The target was a bacterial HU family DNA-binding protein.

Target sequence: MSKQDLIEFLYKRQNHRGLTRKNIEDVVDTFFLHLSNMIVRRKEFSCPKFGNFQVQKRKKTKIRHPQTGEWMDVPSRKTISFYASPVLTKKVNS

Starting binder: SERMRRAVEALLDLGDEPAPDDPELAELVRQVRAKEDYDEADFEALVKGLAAADPELLLSIIVQALESKARENPDIDVEFHLH

This is the structural model for those sequences.
């Protein structure tokens, strides 16, 4: 489901409330920004019966270049992992 | 946090009934549309409310949000474990 598909889905469900597609897009954009930022900022975030988010930050480090032997910097990275709960996995696979 | 969750549920039509005649809810929906800053507790409550109401929709939203984040940020990786 793309972002535009989500906006259209919400628009059709909200037709009795007088919201425009632009109004819904603004809410969806705000929601995506804050959700992604919240998950990245927290080391762990759990939703019962849904799943668990974990964020691991790999520290900046050095390795040796295999050909030259010179030290090379490896930049820091973040890995965001989602682990579905058994309840969610059963619902998706049904 | 409960007011934010109620506003998003009303916007997403997650309840069985039409919008309540609650002026605090109407104000909160207006604040959401104005793109005002939200604290993490408000969004945590929203995520938990959506997970209870429509977990497949919440999963779709989270997958899109995180994949979009990874596309815009080359130093971020995303892994999904659906067992």
């Amino acid at each position: 489901m793309s972002k535009q598909d989500l906006i259209e889905f919400l628009y059709k469900r909200q037709n009795h409330r007088g919201l425009t597609r632009k109004n819904i897009e603004d809410v969806v954009d705000t929601f995506f920004l804050h959700l992604s930022n919240m998950i990245v900022r927290r080391k762990e975030f759990s939703c019962p019966k849904f799943g668990n988010f974990q964020v691991q930050k790999r520290k900046k480090t050095k390795i040796r270049h295999p050909q030259t032997g010179e030290w090379m910097d490896v930049p820091s990275r973040k890995t965001i992992s989602f682990y579905a709960s058994p309840v969610l996995t059963k619902k998706v696979n049904s | 946090s409960e007011r934010m969750r109620r506003a998003v549920e009303a916007l997403l039509d997650l309840g069985d009934e039409p919008a309540p005649d609650d002026p605090e809810l109407a104000e909160l929906v207006r604040q959401v549309r104005a793109k005002e800053d939200y604290d993490e507790a408000d969004f945590e409550a929203l995520v938990k409310g959506l997970a209870a109401a429509d977990p497949e929709l919440l999963l779709s939203i989270i997958v899109q949000a995180l994949e979009s984040k990874a596309r815009e940020n080359p130093d971020i990786d995303v892994e999904f474990h659906l067992h």

All structures and binding outcomes here were computed, not measured.

The first variant was A10S+P55L+E56H. Binder A10 had no steady partner, P55 lay against target F50 and K91, and E56 grazed target K91 and V92. The variant was predicted to bind less strongly than the starting design, which remained the reference. It could not be placed reliably on the target, so no new contacts were available to explain the loss.

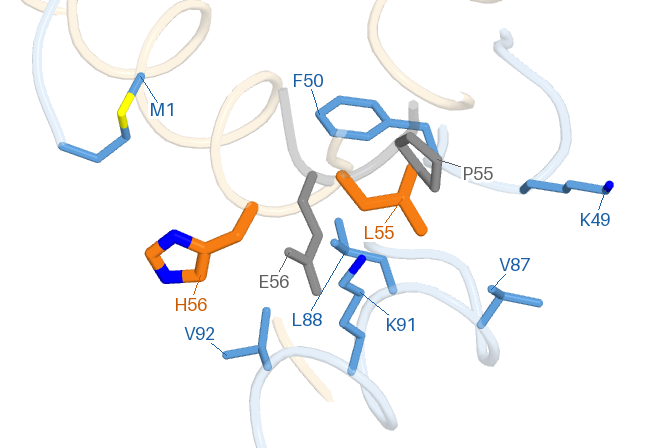
P55L and E56H near target F50, K91 and V92, with old side chains gray, new ones orange and target residues blue. Throughout, dashed lines are the polar contacts of just the one model drawn; the description keeps to bonds found in a majority of the models.

Next came E56V+I62F+K69Y, all in the binder's fourth helix. Beyond the glancing contacts of E56, I62 touched target F50 and F53, while K69 met target S36 and hydrogen-bonded to N37. With these swaps in place, the binder appeared in the model to outbind the reference, and replaced it. F62 kept both aromatic partners and added target L35 and I39, Y69 lay against target S36 and V40, and V56 remained peripheral. The rings probably covered more hydrophobic surface, although no swap could be credited alone.

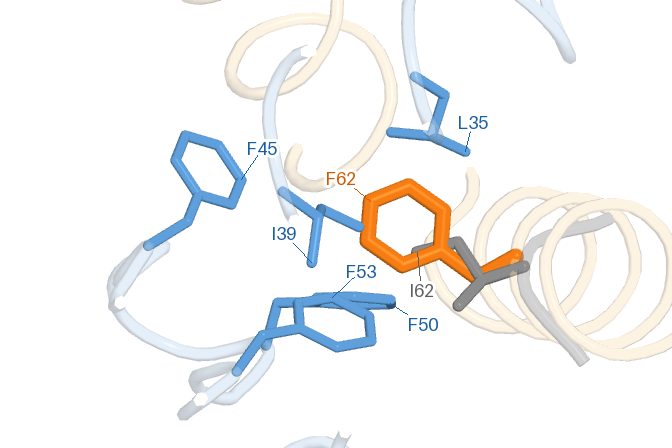
I62F among target L35, I39, F45, F50 and F53.

L58E put a charge on a fourth-helix position that rested against target F50. With it, the target was predicted to be held far more tightly, and the variant became the reference. E58 still touched F50, but the binder shifted. Its L11 moved from target V27 to F31, its L14 reached target F9 and its V47 reached target L35, while its R33 lost a salt bridge to target D26. The gain may have come from this reseating, since the glutamate's own contact did not explain it.

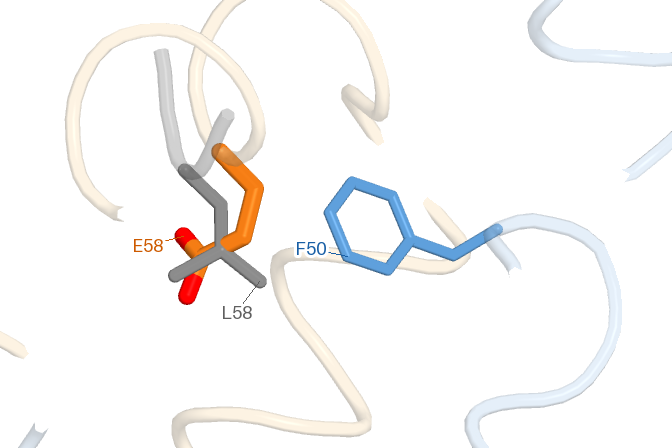
L58E beside target F50.

E44N+F62I+Y69N altered a third-helix glutamate that touched target M38 and F45 and paired with R42. It also removed the ring amid target L35, I39, F50 and F53, and the ring against target L33, S36 and V40. The modelled interface bound far worse, and the variant was dropped. No dependable arrangement emerged, plausibly because a charge pair and much hydrophobic bulk disappeared together.

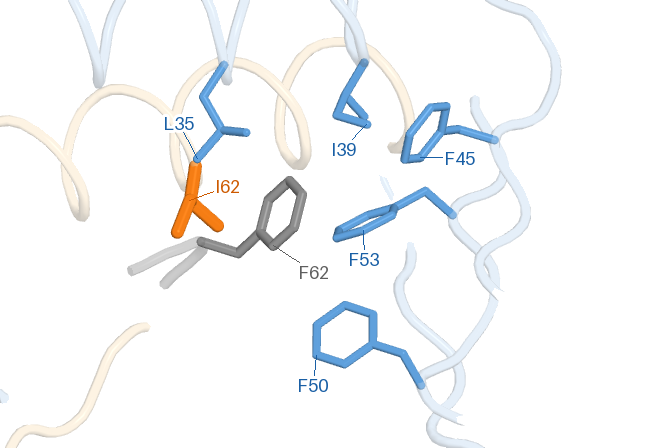
F62I near target L35, I39, F50 and F53, with the variant laid onto the earlier pose.

A7M lengthened a first-helix alanine that touched target F31 and H34. The swap was worth a look because it improved predicted binding, and it joined the reference. M7 kept both partners and added target T30. Elsewhere, binder K48 gained a hydrogen bond to the backbone of target S46 and binder A52 met target K49, while binder V47 left target M38. The flexible, nonpolar methionine probably filled space that alanine had left open.

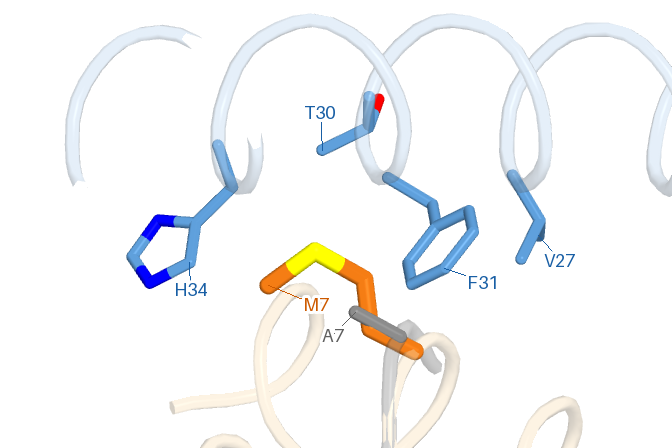
A7M beside target V27, T30, F31 and H34.

E44K+L66R+D77N changed the binder's salt-bridge partners for target R42 and R77, at positions 44 and 77, along with a leucine touching target S36, F53 and I80. Binding was computed to be far weaker than the reference's, and the swaps were discarded. The complex was too uncertain to inspect. Trading acids for added positive charge probably suited those arginines poorly, and R66 would have brought charge to a largely nonpolar site.

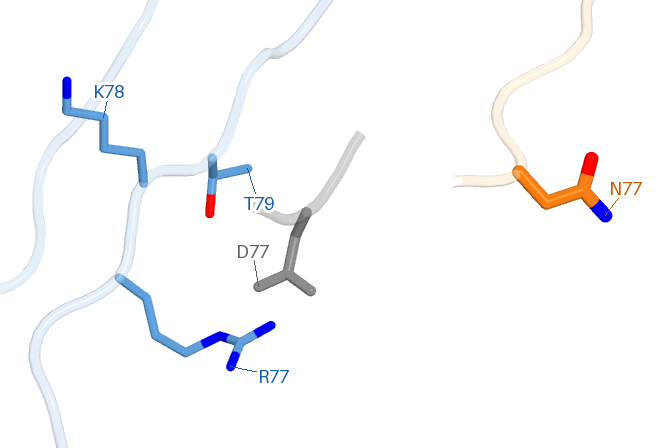
D77N near target R77, K78 and T79, with the variant laid onto the earlier pose.

P55K replaced the proline near the start of the fourth helix, which now touched target F50, L88 and K91. With lysine in place, the modelled binder fell far short of the reference, so proline stayed. K55 found no steady partner. Binder D54 gained a salt bridge to target K91, but binder V56 moved from K91 to target M1 and F9, and the first helix lost contacts with target L6 and R13. Proline's compact ring may have both fitted this patch and set up the helix.

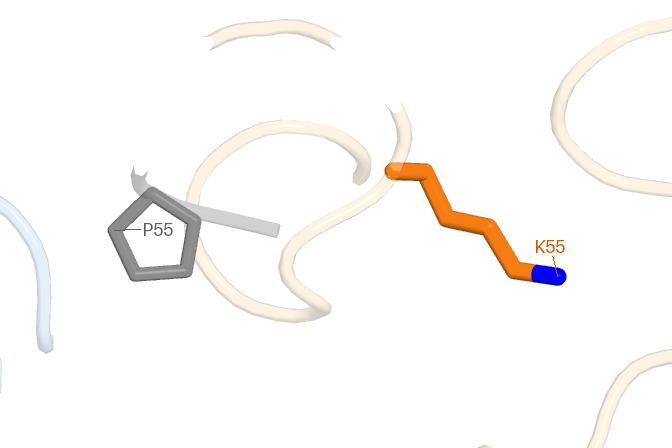
P55K, with the old binder laid onto the new pose and no target residue close enough to draw.

In A51Y+L57V+F80L, the original residues touched target F50, M1 and F82, respectively. Had these swaps been adopted, the target would have been held far more weakly, by prediction, so they were set aside. The binder's position was unresolved. Tyrosine may have crowded F50, or the smaller side chains may have left gaps.

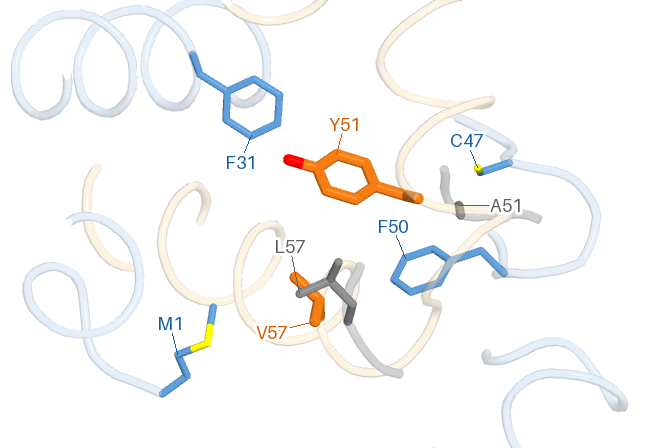
A51Y and L57V near target M1, F31, C47 and F50.

L14E+E40D+D75S involved a leucine against target L6 and F9, a glutamate hydrogen-bonded to target H34, and an aspartate paired through its backbone with target K78. The predicted interface bound far worse, leaving the reference unchanged. No trustworthy complex was obtained. E14 would have put charge against hydrophobic residues, and the shorter D40 may not have reached the histidine.

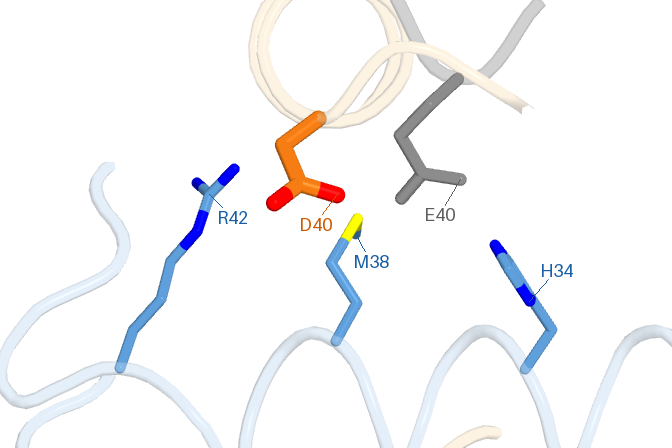
E40D near target H34, M38 and R42, with the variant laid onto the earlier pose.

Before E9Q+F43Y+V47A, binder E9 formed a salt bridge with target R17, F43 nestled among target F31, H34, L35 and M38, and V47 touched L35. The combination sharply impaired predicted binding and was not kept. The model settled on no clear placement. Each swap was chemically modest, but a lost charge, an added hydroxyl and reduced bulk may have added up.

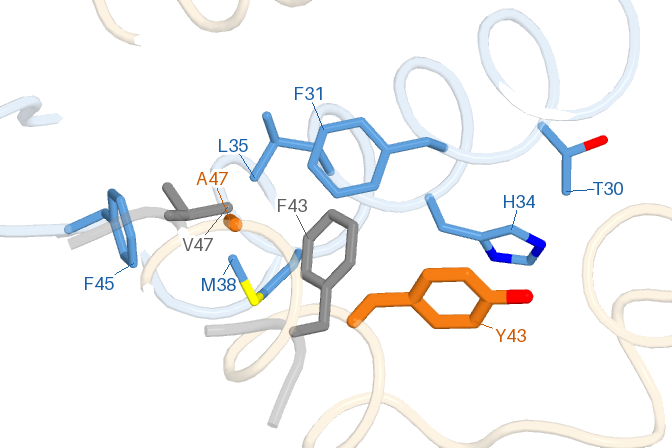
F43Y and V47A near target F31, H34, L35 and M38.

K48E reversed the charge of a third-helix lysine that lay against target F45, hydrogen-bonded to the backbone of S46 and sat near the like-charged R42. The variant was predicted to bind far less strongly than the reference, which retained lysine. No credible bound structure emerged. Although an acid might seem a better neighbour for arginine, glutamate cannot donate a hydrogen bond to a backbone carbonyl as lysine can, and that probably mattered more.

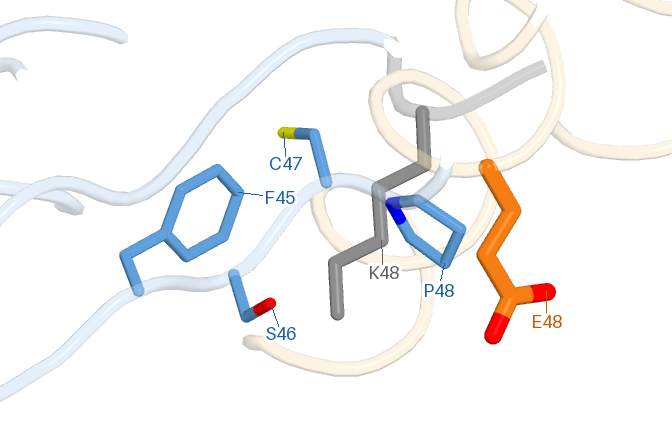
K48E near target F45, S46, C47 and P48, with the variant laid onto the earlier pose.

A51W+F62Y+Q64L revisited the alanine beside target F50 and the phenylalanine amid target L35, I39, F50 and F53. It also replaced a glutamine that touched target F32 and hydrogen-bonded to the backbone of M1 and K3. With these in place, the binder appeared in prediction to underperform the reference badly, and was passed over. Its placement was uncertain. Tryptophan, like tyrosine earlier, may have been too large at 51, while Y62 risked burying a hydroxyl and L64 could not make glutamine's hydrogen bonds.

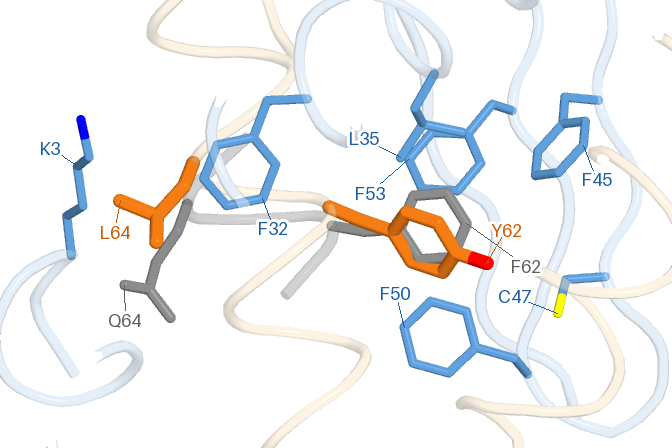
F62Y and Q64L near target K3, F32, L35, F50 and F53.

In D13P+A52V+L66M, the old aspartate touched target R13 and paired with R17, the alanine met target K49, and the leucine touched target S36, F53 and I80. The target was expected to be held far more weakly, so the reference stood. P13 only brushed the two arginines, V52 had no steady partner, and M66 exchanged target F53 for I39. Neighbouring first-helix contacts also rearranged. The lost salt bridge and proline's tendency to disturb a helix from within were plausible causes.

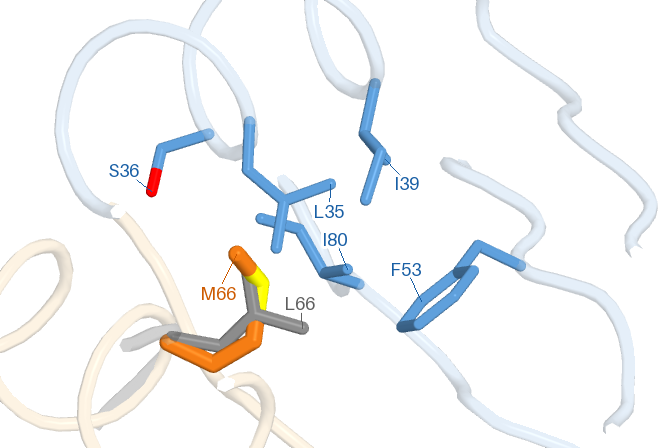
L66M among target L35, S36, I39, F53 and I80.

E40R+F43Y+P55A changed the glutamate bonded to target H34, the ring among target F31, H34, L35 and M38, and the proline against target F50, L88 and K91. The computed interface bound far worse, and the variant was left behind. It gave no interpretable contacts. Every replacement at these positions had accompanied a loss, though only position 55 had been tested alone.

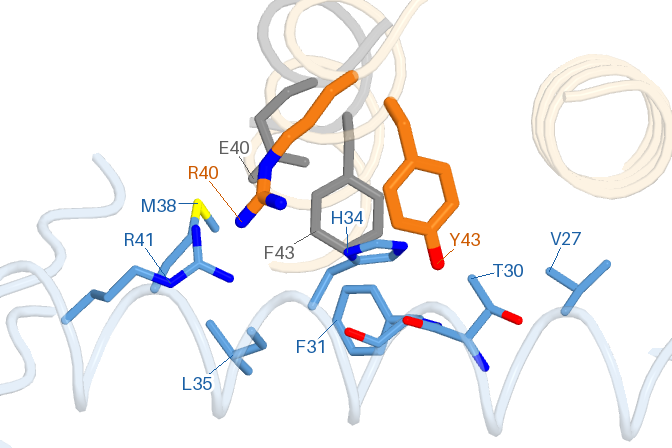
F43Y and E40R near target F31, H34, M38 and R41.

E9N+E17D+F43M altered the binder's E9 salt bridge to target R17, a loop glutamate touching target F9, and again the ring beside target F31 and M38. The set greatly impaired modelled binding and was not carried forward. The binder found no convincing position. Asparagine, like glutamine, lacked the charge to pair with R17, and methionine may have fitted less snugly than phenylalanine.

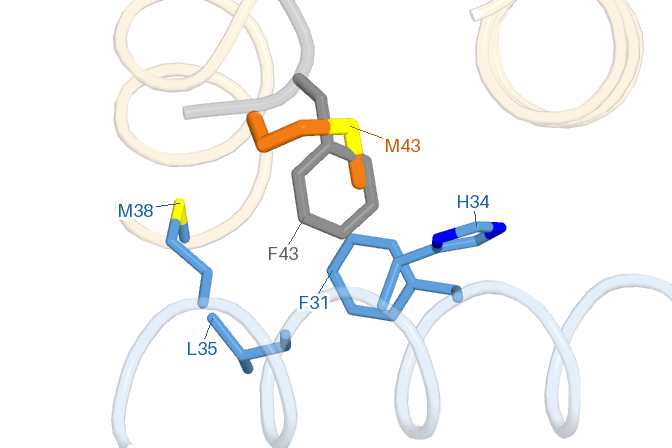
F43M near target F31, H34, L35 and M38.

A65L enlarged a fourth-helix alanine that touched target F32 and hydrogen-bonded through its backbone to target S36. The variant was predicted to bind far less strongly than the reference and was rejected. No reliable complex remained to examine, but the helix probably ran too close to the target here to accommodate leucine.

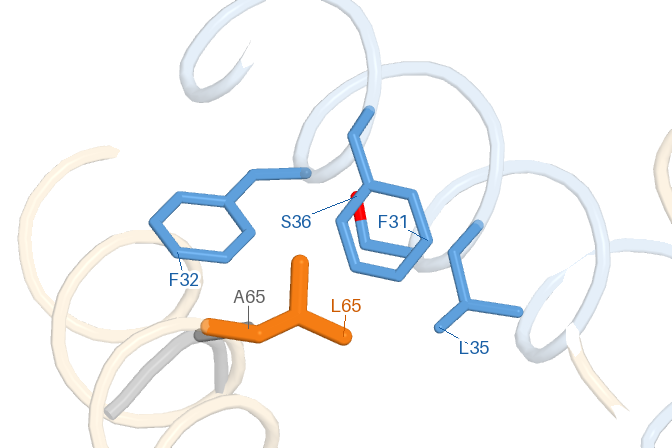
A65L near target F31, F32, L35 and S36.

The best design overall carried A7M+E56V+L58E+I62F+K69Y and was predicted, with a confidently modelled interface, to bind far better than the start.

Final binder: SERMRRMVEALLDLGDEPAPDDPELAELVRQVRAKEDYDEADFEALVKGLAAADPVLELSIFVQALESYARENPDIDVEFHLH

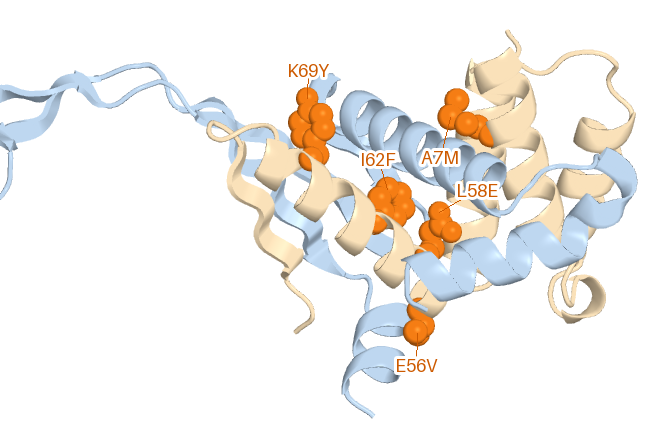
The final complex, with the target pale blue, the binder pale orange and changed side chains as orange spheres.

The predictions favored a binder that covered the target's hydrophobic surface around F31, L35, I39, F50 and F53. The best design did so with phenylalanines at binder 43 and 62, supported by M7, L66 and Y69, while its residues 75 to 81 paired backbone to backbone with the target's strand from K78 to A84. Single swaps gave the clearest support for methionine at binder 7, lysine at 48, proline at 55, glutamate at 58 and a small residue at 65.

Combined swaps suggested, less firmly, keeping alanine at binder 51, hydrogen-bonding E40 and Q64, and acids at 9, 13, 44 and 77 facing target R17, R42 and R77. The predictions argued against bulk where the helices ran close to the target, added hydroxyls on the central phenylalanines, and charge changes that sacrificed an existing salt bridge or hydrogen bond.